The target was the mercuric resistance operon regulatory protein from Streptomyces.

Target sequence: MTPTDAARAAGVPVSTLRYYERRGFLSPERDPHSGYRRYSEEDVRRARFVQRAQRLGFGMGDVAAFLTLSEKGVVPSSRLRAVVEAKLADLDSRIADLARMREALAALADGAADGDCACPVEAALTGAGPGTGSAPGS

Starting binder sequence: GLSAAEKNDRAFDRFSAQEDKLEDAIEKGESLDKIKRLARVAKRLAQPFRGEDFGRAVLRFLKAALKAKSVKEVKAAYDKFMN

Folding the sequences together gives this model.
């Protein structure tokens, strides 16, 4: 694939493909006549994976380790495993916080329908565990 | 004149070269003042890519490096960016 076609297929700008190549995630071949980059379908899949992982907050080295694990099926080193486990714990915490927020909003909807000024949402938002405010969102 | 794609490629080349200089300075443990000078230039050269996922990540690192009070703090920010 040409750089433009690969960028479209991966859903990223061409400059992002160049940056991923710079970081060693991609190894596109060069056309022997033109010298232009030629991206494989594997390069496109890797680029999509790297972009998604970055959006979830993974660092570049963590993403490199995940790609190695994903492609080789090898049990990761203890360091890689610890990084993955820490990220999973962070995601679980965020999911739990969202679940609590959803339930508090549901309770507000019930209370608002009854005309109460009871504040289960206010209690959940103000008195929820310390973790709810410690990780700024987005 | 250069096309938009050619201008973007040249902007990427300038940014990439500056990031190499910055990373080398950090790896060699050069002075905080030199590292911050390189980081300021890298931050300027990264602006065309600020809307991209990699560009945002790089800019977060550069902002942390520019706030650092020691080379040790710069290296910590760099390790976080890379790992």
């Amino acid at each position: 694939m040409t750089p433009t076609d690969a960028a479209r297929a991966a859903g990223v700008p061409v400059s992002t493909l160049r940056y991923y190549e710079r970081r060693g995630f991609l190894s596109p071949e060069r056309d022997p006549h033109s010298g232009y980059r030629r991206y494989s379908e594997e390069d496109v899949r890797r680029a999509r994976f790297v972009q998604r992982a970055q959006r979830l907050g993974f660092g570049m080295g963590d993403v490199a380790a995940f790609l190695t694990l994903s492609e080789k099926g090898v049990v990761p080193s203890s360091r890689l495993r610890a990084v993955v486990e820490a990220k999973l714990a962070d995601l679980d915490s965020r999911i739990a916080d969202l679940a609590r927020m959803r339930e508090a909003l549901a309770a507000l909807a019930d209370g608002a329908a009854d005309g109460d000024c009871a504040c289960p949402v206010e209690a959940a938002l103000t008195g929820a565990g310390p973790g709810t405010g410690s990780a700024p969102g987005s | 004149g250069l096309s938009a794609a050619e201008k973007n490629d040249r902007a990427f080349d300038r940014f990439s070269a500056q990031e190499d200089k910055l990373e080398d300075a950090i790896e060699k443990g050069e002075s905080l003042d030199k590292i911050k000078r390189l980081a300021r230039v890298a931050k300027r050269l990264a602006q065309p890519f600020r809307g991209e996922d990699f560009g945002r990540a790089v800019l977060r690192f550069l902002k942390a490096a520019l706030k650092a009070k020691s080379v040790k703090e710069v290296k910590a920010a760099y390790d976080k960016f890379m790992n």

All structures and effects described here came from prediction rather than measurement, and real binding may differ.

The first step, E19Q/E52L/F54Y, had a strongly negative predicted effect and was discarded. Binder E19 had formed salt bridges with target R22 and R23, binder E52 had hydrogen-bonded to target S15 and T16, and binder F54 had rested against target S15, T16 and Y19. The variant could not be placed reliably on the target, and the three substitutions could not be judged separately.

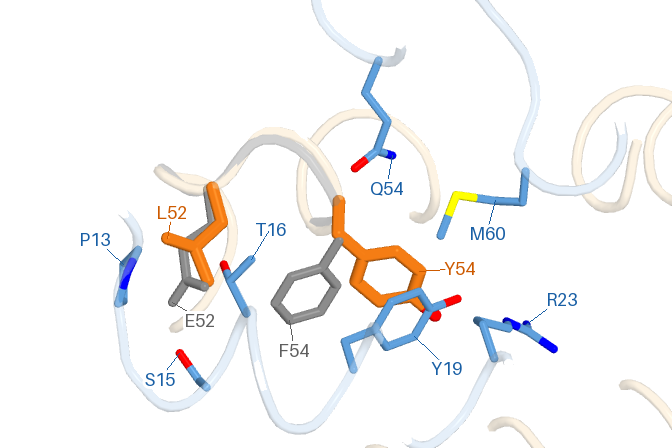
F54Y and E52L are overlaid near target S15, T16 and Y19, with old side chains in gray, new ones in orange and target residues in blue. Dashes in these pictures mark polar contacts in a single prediction; the discussion ignores those that don't recur across predictions.

For M82L, the predicted effect was negative, so the starting design remained the running best. Leucine preserved the backbone hydrogen bond with target G61 but lost methionine's packing against target R23. Its shorter, branched side chain probably could not reach the arginine as well.

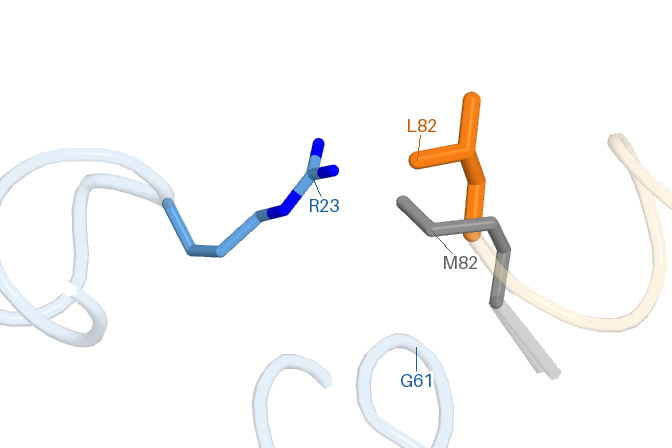
M82L is shown with target R23 and G61.

F49N had a strongly negative predicted effect and was also dropped. The phenylalanine, in a binder loop, had lain against target S15, and with asparagine there the model found no dependable binding arrangement. This seems a large cost for so modest a contact, so the ring may also have supported the loop.

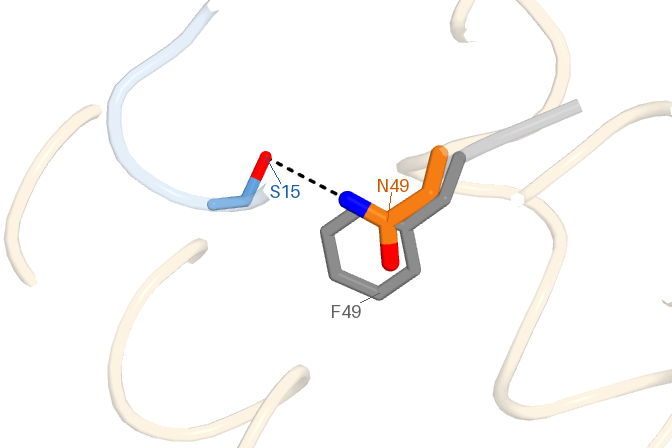
F49N is shown beside target S15.

With S16M, in the binder's first helix, the predicted effect was negative, and serine was retained. Its hydrogen bond to target R22 gave way to methionine packing on target Y19 and R22, while nearby binder E19 lost its packing on both and its salt bridge to R22. The longer side chain apparently made its contacts at the expense of existing polar ones.

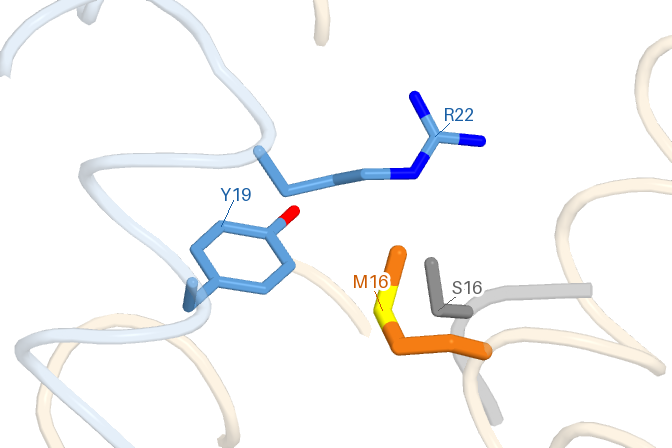
S16M is shown with target Y19 and R22.

The predicted effect of E19L/E52S/N83D was strongly negative, leaving the running best unchanged. The set removed the binder carboxylates facing target R22 and R23 and target S15 and T16, and added one at the C-terminus, which had only grazed target G59 and D62. No reliable complex emerged. As in the first step, both glutamates had been replaced together, so neither could be singled out.

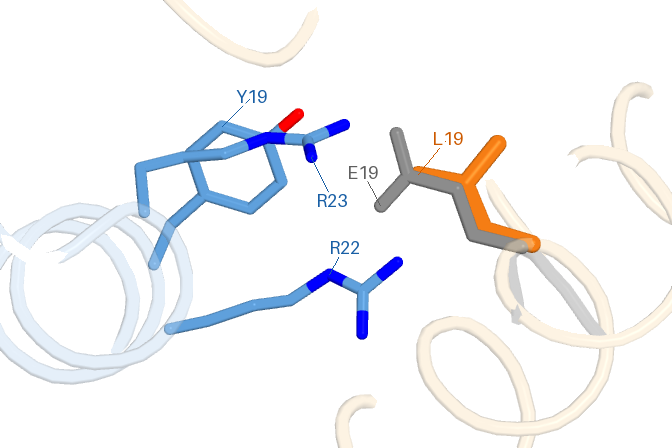
E19L is overlaid near target Y19, R22 and R23.

D53R had a positive predicted effect and became the running best. The aspartate, in the binder's third helix, had made a hydrogen bond to target Q51 and a salt bridge with target R55. Arginine instead packed along target Q54 and R55, and binder E19 lost its contacts with target Y19. Since the gain came despite a charge reversal beside R55, surface contact from a long side chain seemed to matter more here than charge pairing.

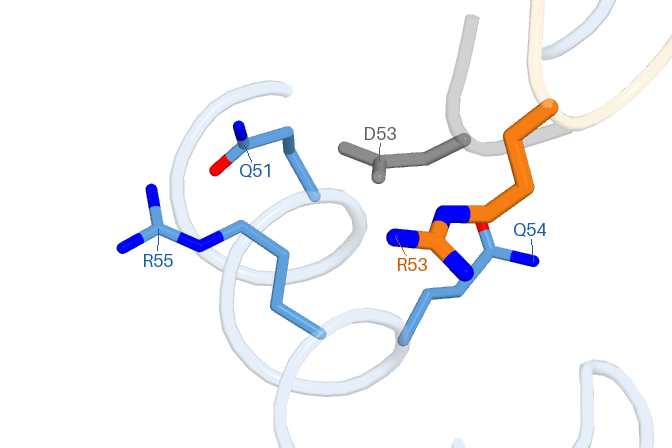
D53R is shown with target Q51, Q54 and R55.

On this background, D9E/F12L/E19R gave a strongly negative predicted effect and was rejected. It lengthened binder D9, a salt-bridge partner of target R18, removed the ring that covered target R18 and Y19, and put a positive charge where binder E19 had paired with target R22. Any of these could have explained why the binder no longer had a well-defined position.

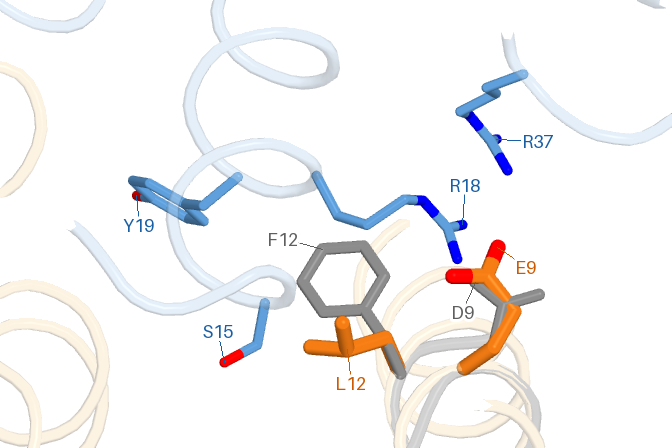
F12L and D9E are overlaid near target R18, Y19 and R37.

Alone, F12H had a strongly negative predicted effect, so phenylalanine stayed. Histidine kept a ring at the position facing target R18 and Y19, yet the model could not settle on a complex. A smaller, more polar ring was probably a poor cover for the tyrosine and the arginine's aliphatic stem.

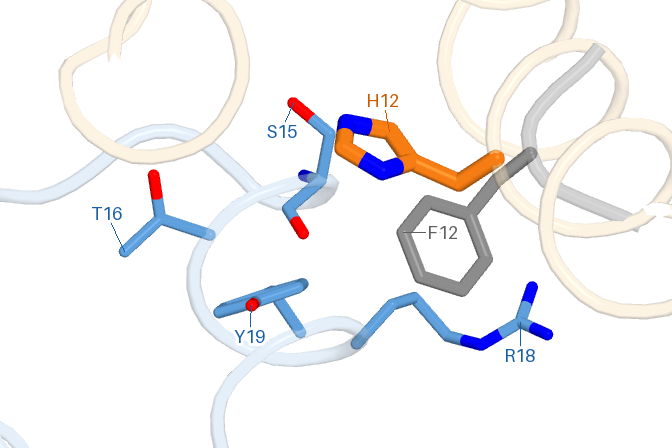
F12H is overlaid near target S15, T16, R18 and Y19.

The predicted effect of A5E was neutral, and it was not adopted at this step. Alanine, near the binder's N-terminus, had made no consistent contact, whereas glutamate reached target T4 with a hydrogen bond. Binder R53 meanwhile lost its packing on target R55, so the two changes may have offset each other.

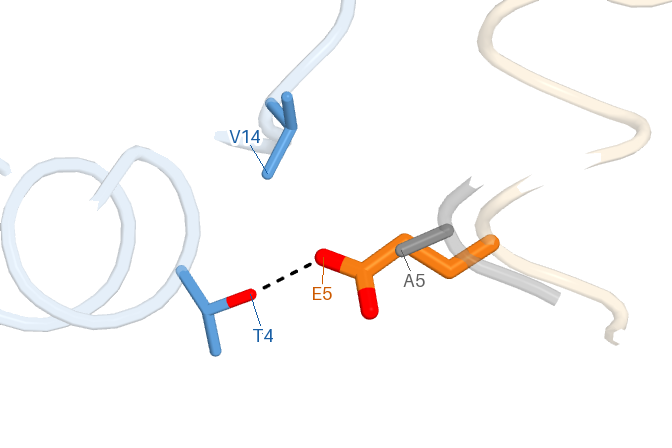
A5E is shown with target T4 and V14.

R53S produced a strongly negative predicted effect, and arginine was kept. Serine only brushed target Q54 and R55, and a restored hydrogen bond from binder E19 to target Y19 did not compensate. Serine offered neither arginine's packing nor the original aspartate's salt bridge, which suggested that this position needed a side chain able to engage the target helix.

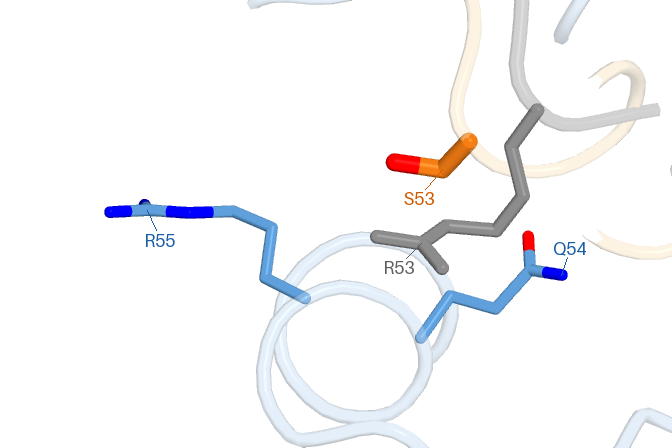
R53S is shown with target Q54 and R55.

For E19M the predicted effect was positive, and it joined D53R in the running best. Glutamate had packed against target R22 and formed a salt bridge with it, while methionine scarcely reached it. Binder V58 also lost its packing on target Y19. These contacts did not explain the improvement, but the glutamate was evidently dispensable in this background, perhaps because binder D20 and E23 also served R22.

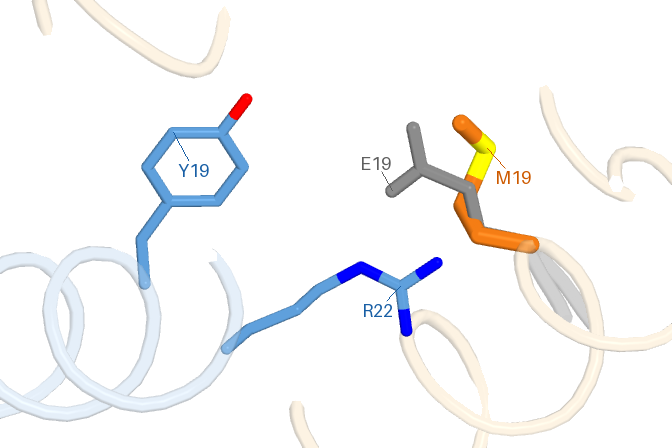
E19M is shown with target Y19 and R22.

D9Y/F12W/E23D had a strongly negative predicted effect and was set aside. It removed a binder carboxylate paired with target R18, enlarged the ring against target R18 and Y19, and shortened a carboxylate paired with target R22. No trustworthy placement resulted, and lost charge, crowding and reduced reach were all possible causes.

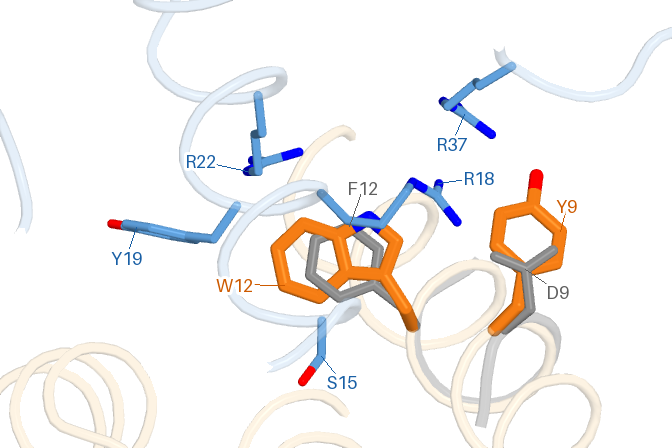
F12W and D9Y are overlaid near target R18, Y19, R22 and R37.

The predicted effect of D9Q was strongly negative, so aspartate remained. The salt bridge with target R18 disappeared and the binder adopted a different pose, with the glutamine contacting target Q54 and hydrogen-bonding to the backbone of target M60. The negative charge had probably helped to fix the first helix against R18.

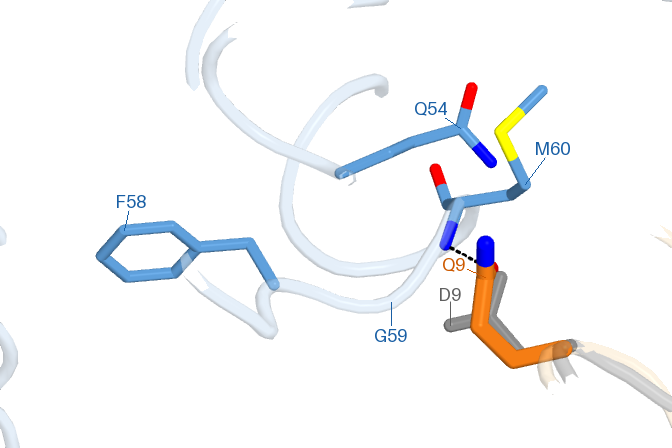
D9Q is overlaid near target Q54, F58, G59 and M60.

N83M was neutral in its predicted effect and was not carried forward. Both asparagine and methionine at the binder's C-terminus made backbone hydrogen bonds with target M60 and G61. A contact made through the main chain would plausibly be indifferent to this exchange.

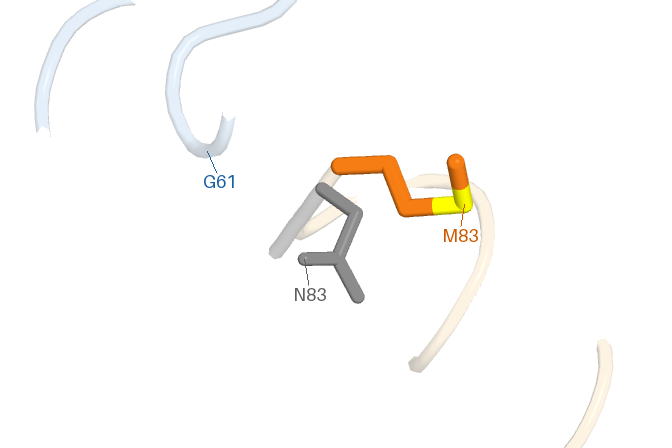
N83M is shown beside target G61.

When M82L was tried on the current running best, the predicted effect was again negative, and methionine stayed. A backbone hydrogen bond with target R23 survived, but the packing against that arginine was lost. Seeing the same loss in two backgrounds strengthened the case for methionine's long, flexible side chain.

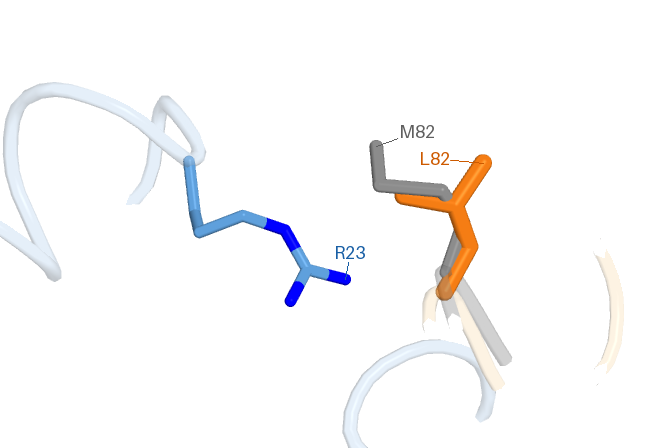
M82L is shown beside target R23.

D9Q/D13Y/E52S carried a strongly negative predicted effect and was discarded. It removed both binder aspartates paired with target R18, along with the glutamate that contacted target P13, S15 and T16. In the altered pose, binder Q9 lay against target T68, binder Y13 lay against target G61, and binder S52 had no stable partner. D9Q had already displaced the binder by itself, so the cost of the other two was unclear.

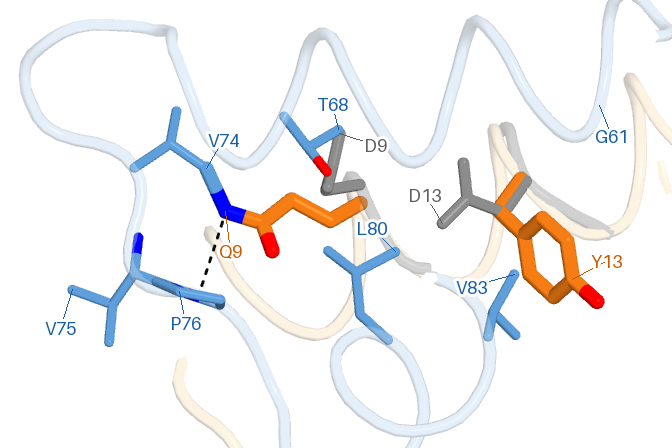
D9Q and D13Y are overlaid near target G61, T68 and V74.

With S16R, the predicted effect was strongly negative, and serine was again retained. It had hydrogen-bonded to target R22, whereas the arginine variant could not be positioned with confidence. A long cation beside target R18 and R22 probably added repulsion to the crowding already suspected with methionine.

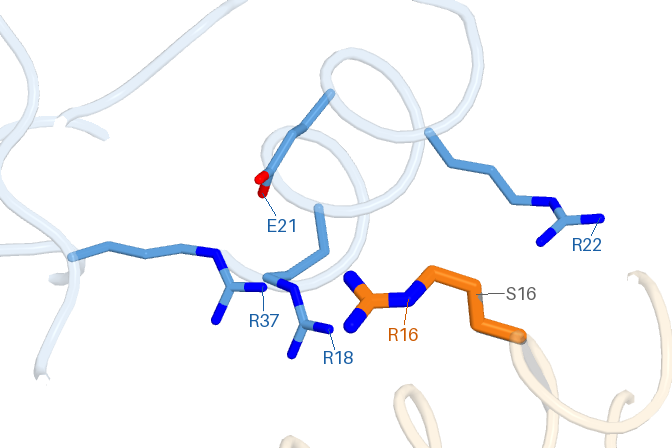
S16R is overlaid near target R18, E21, R22 and R37.

The predicted effect of A4P/A5E/K63N was positive, and all three entered the running best. Binder positions 4 and 63 made no lasting target contact before or after, and binder E5 only grazed target T4. The new interaction was a hydrogen bond from the unchanged binder E6 to target Y36. A small adjustment at the start of the first helix might have allowed it, but no substitution could be credited individually, and A5E alone had earlier been neutral.

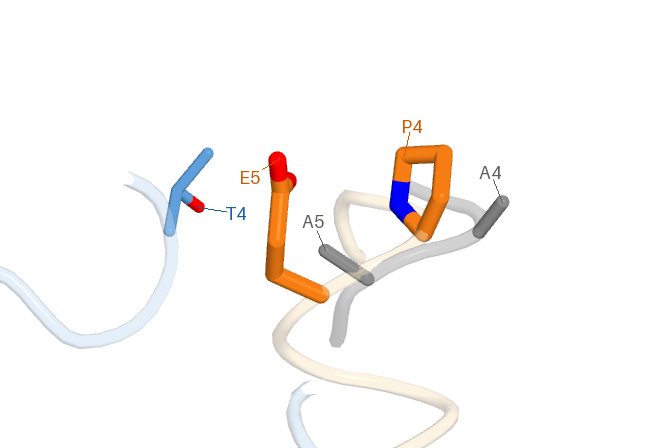
A5E and A4P are shown near target T4.

S16D had a neutral predicted effect and was not adopted. Aspartate kept the backbone hydrogen bond with target R22 and replaced serine's other hydrogen bond with a salt bridge, while binder E6 lost its bond to target Y36. Together with the methionine and arginine variants, this suggested that the position suited a short side chain able to accept a hydrogen bond from R22.

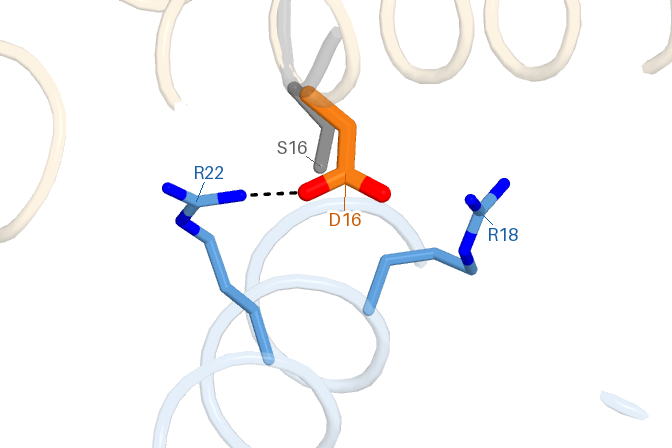
S16D is shown with target R18 and R22.

The best design overall carried A4P/A5E/E19M/D53R/K63N. It was predicted to be far better than the starting design, and its interface was modelled with confidence.

Final binder sequence: GLSPEEKNDRAFDRFSAQMDKLEDAIEKGESLDKIKRLARVAKRLAQPFRGERFGRAVLRFLNAALKAKSVKEVKAAYDKFMN

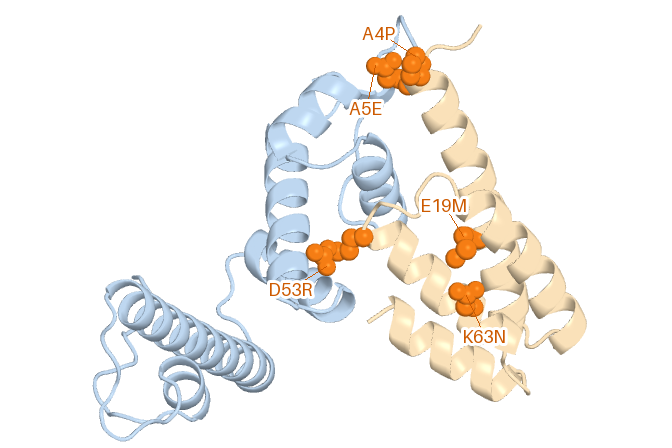
The final complex is shown with the target in pale blue, the binder in pale orange and the side chains that differ from the start as orange spheres.

Against this target, the predictions favored an acidic first helix facing the exposed arginines, with binder D9 paired with target R18 and R37, binder D13 with R18, and binder D20 and E23 with target R22. Binder position 16 suited serine or aspartate, while position 19 did better with methionine than with glutamate. Phenylalanines at binder positions 12, 49 and 54 covered the patch formed by target S15, T16, R18 and Y19, and binder E52 supplied hydrogen bonds to S15 and T16, although F54 and E52 were never varied alone. Long side chains were preferred at the edges, with binder R53 against target Q54 and binder M82 against target R23.

The predictions disfavored neutralizing binder D9, putting smaller polar residues in place of F12 or F49, placing long side chains at position 16, and shortening R53 to serine or M82 to leucine. They also gave no automatic reward for salt bridges, since two favorable steps each gave one up.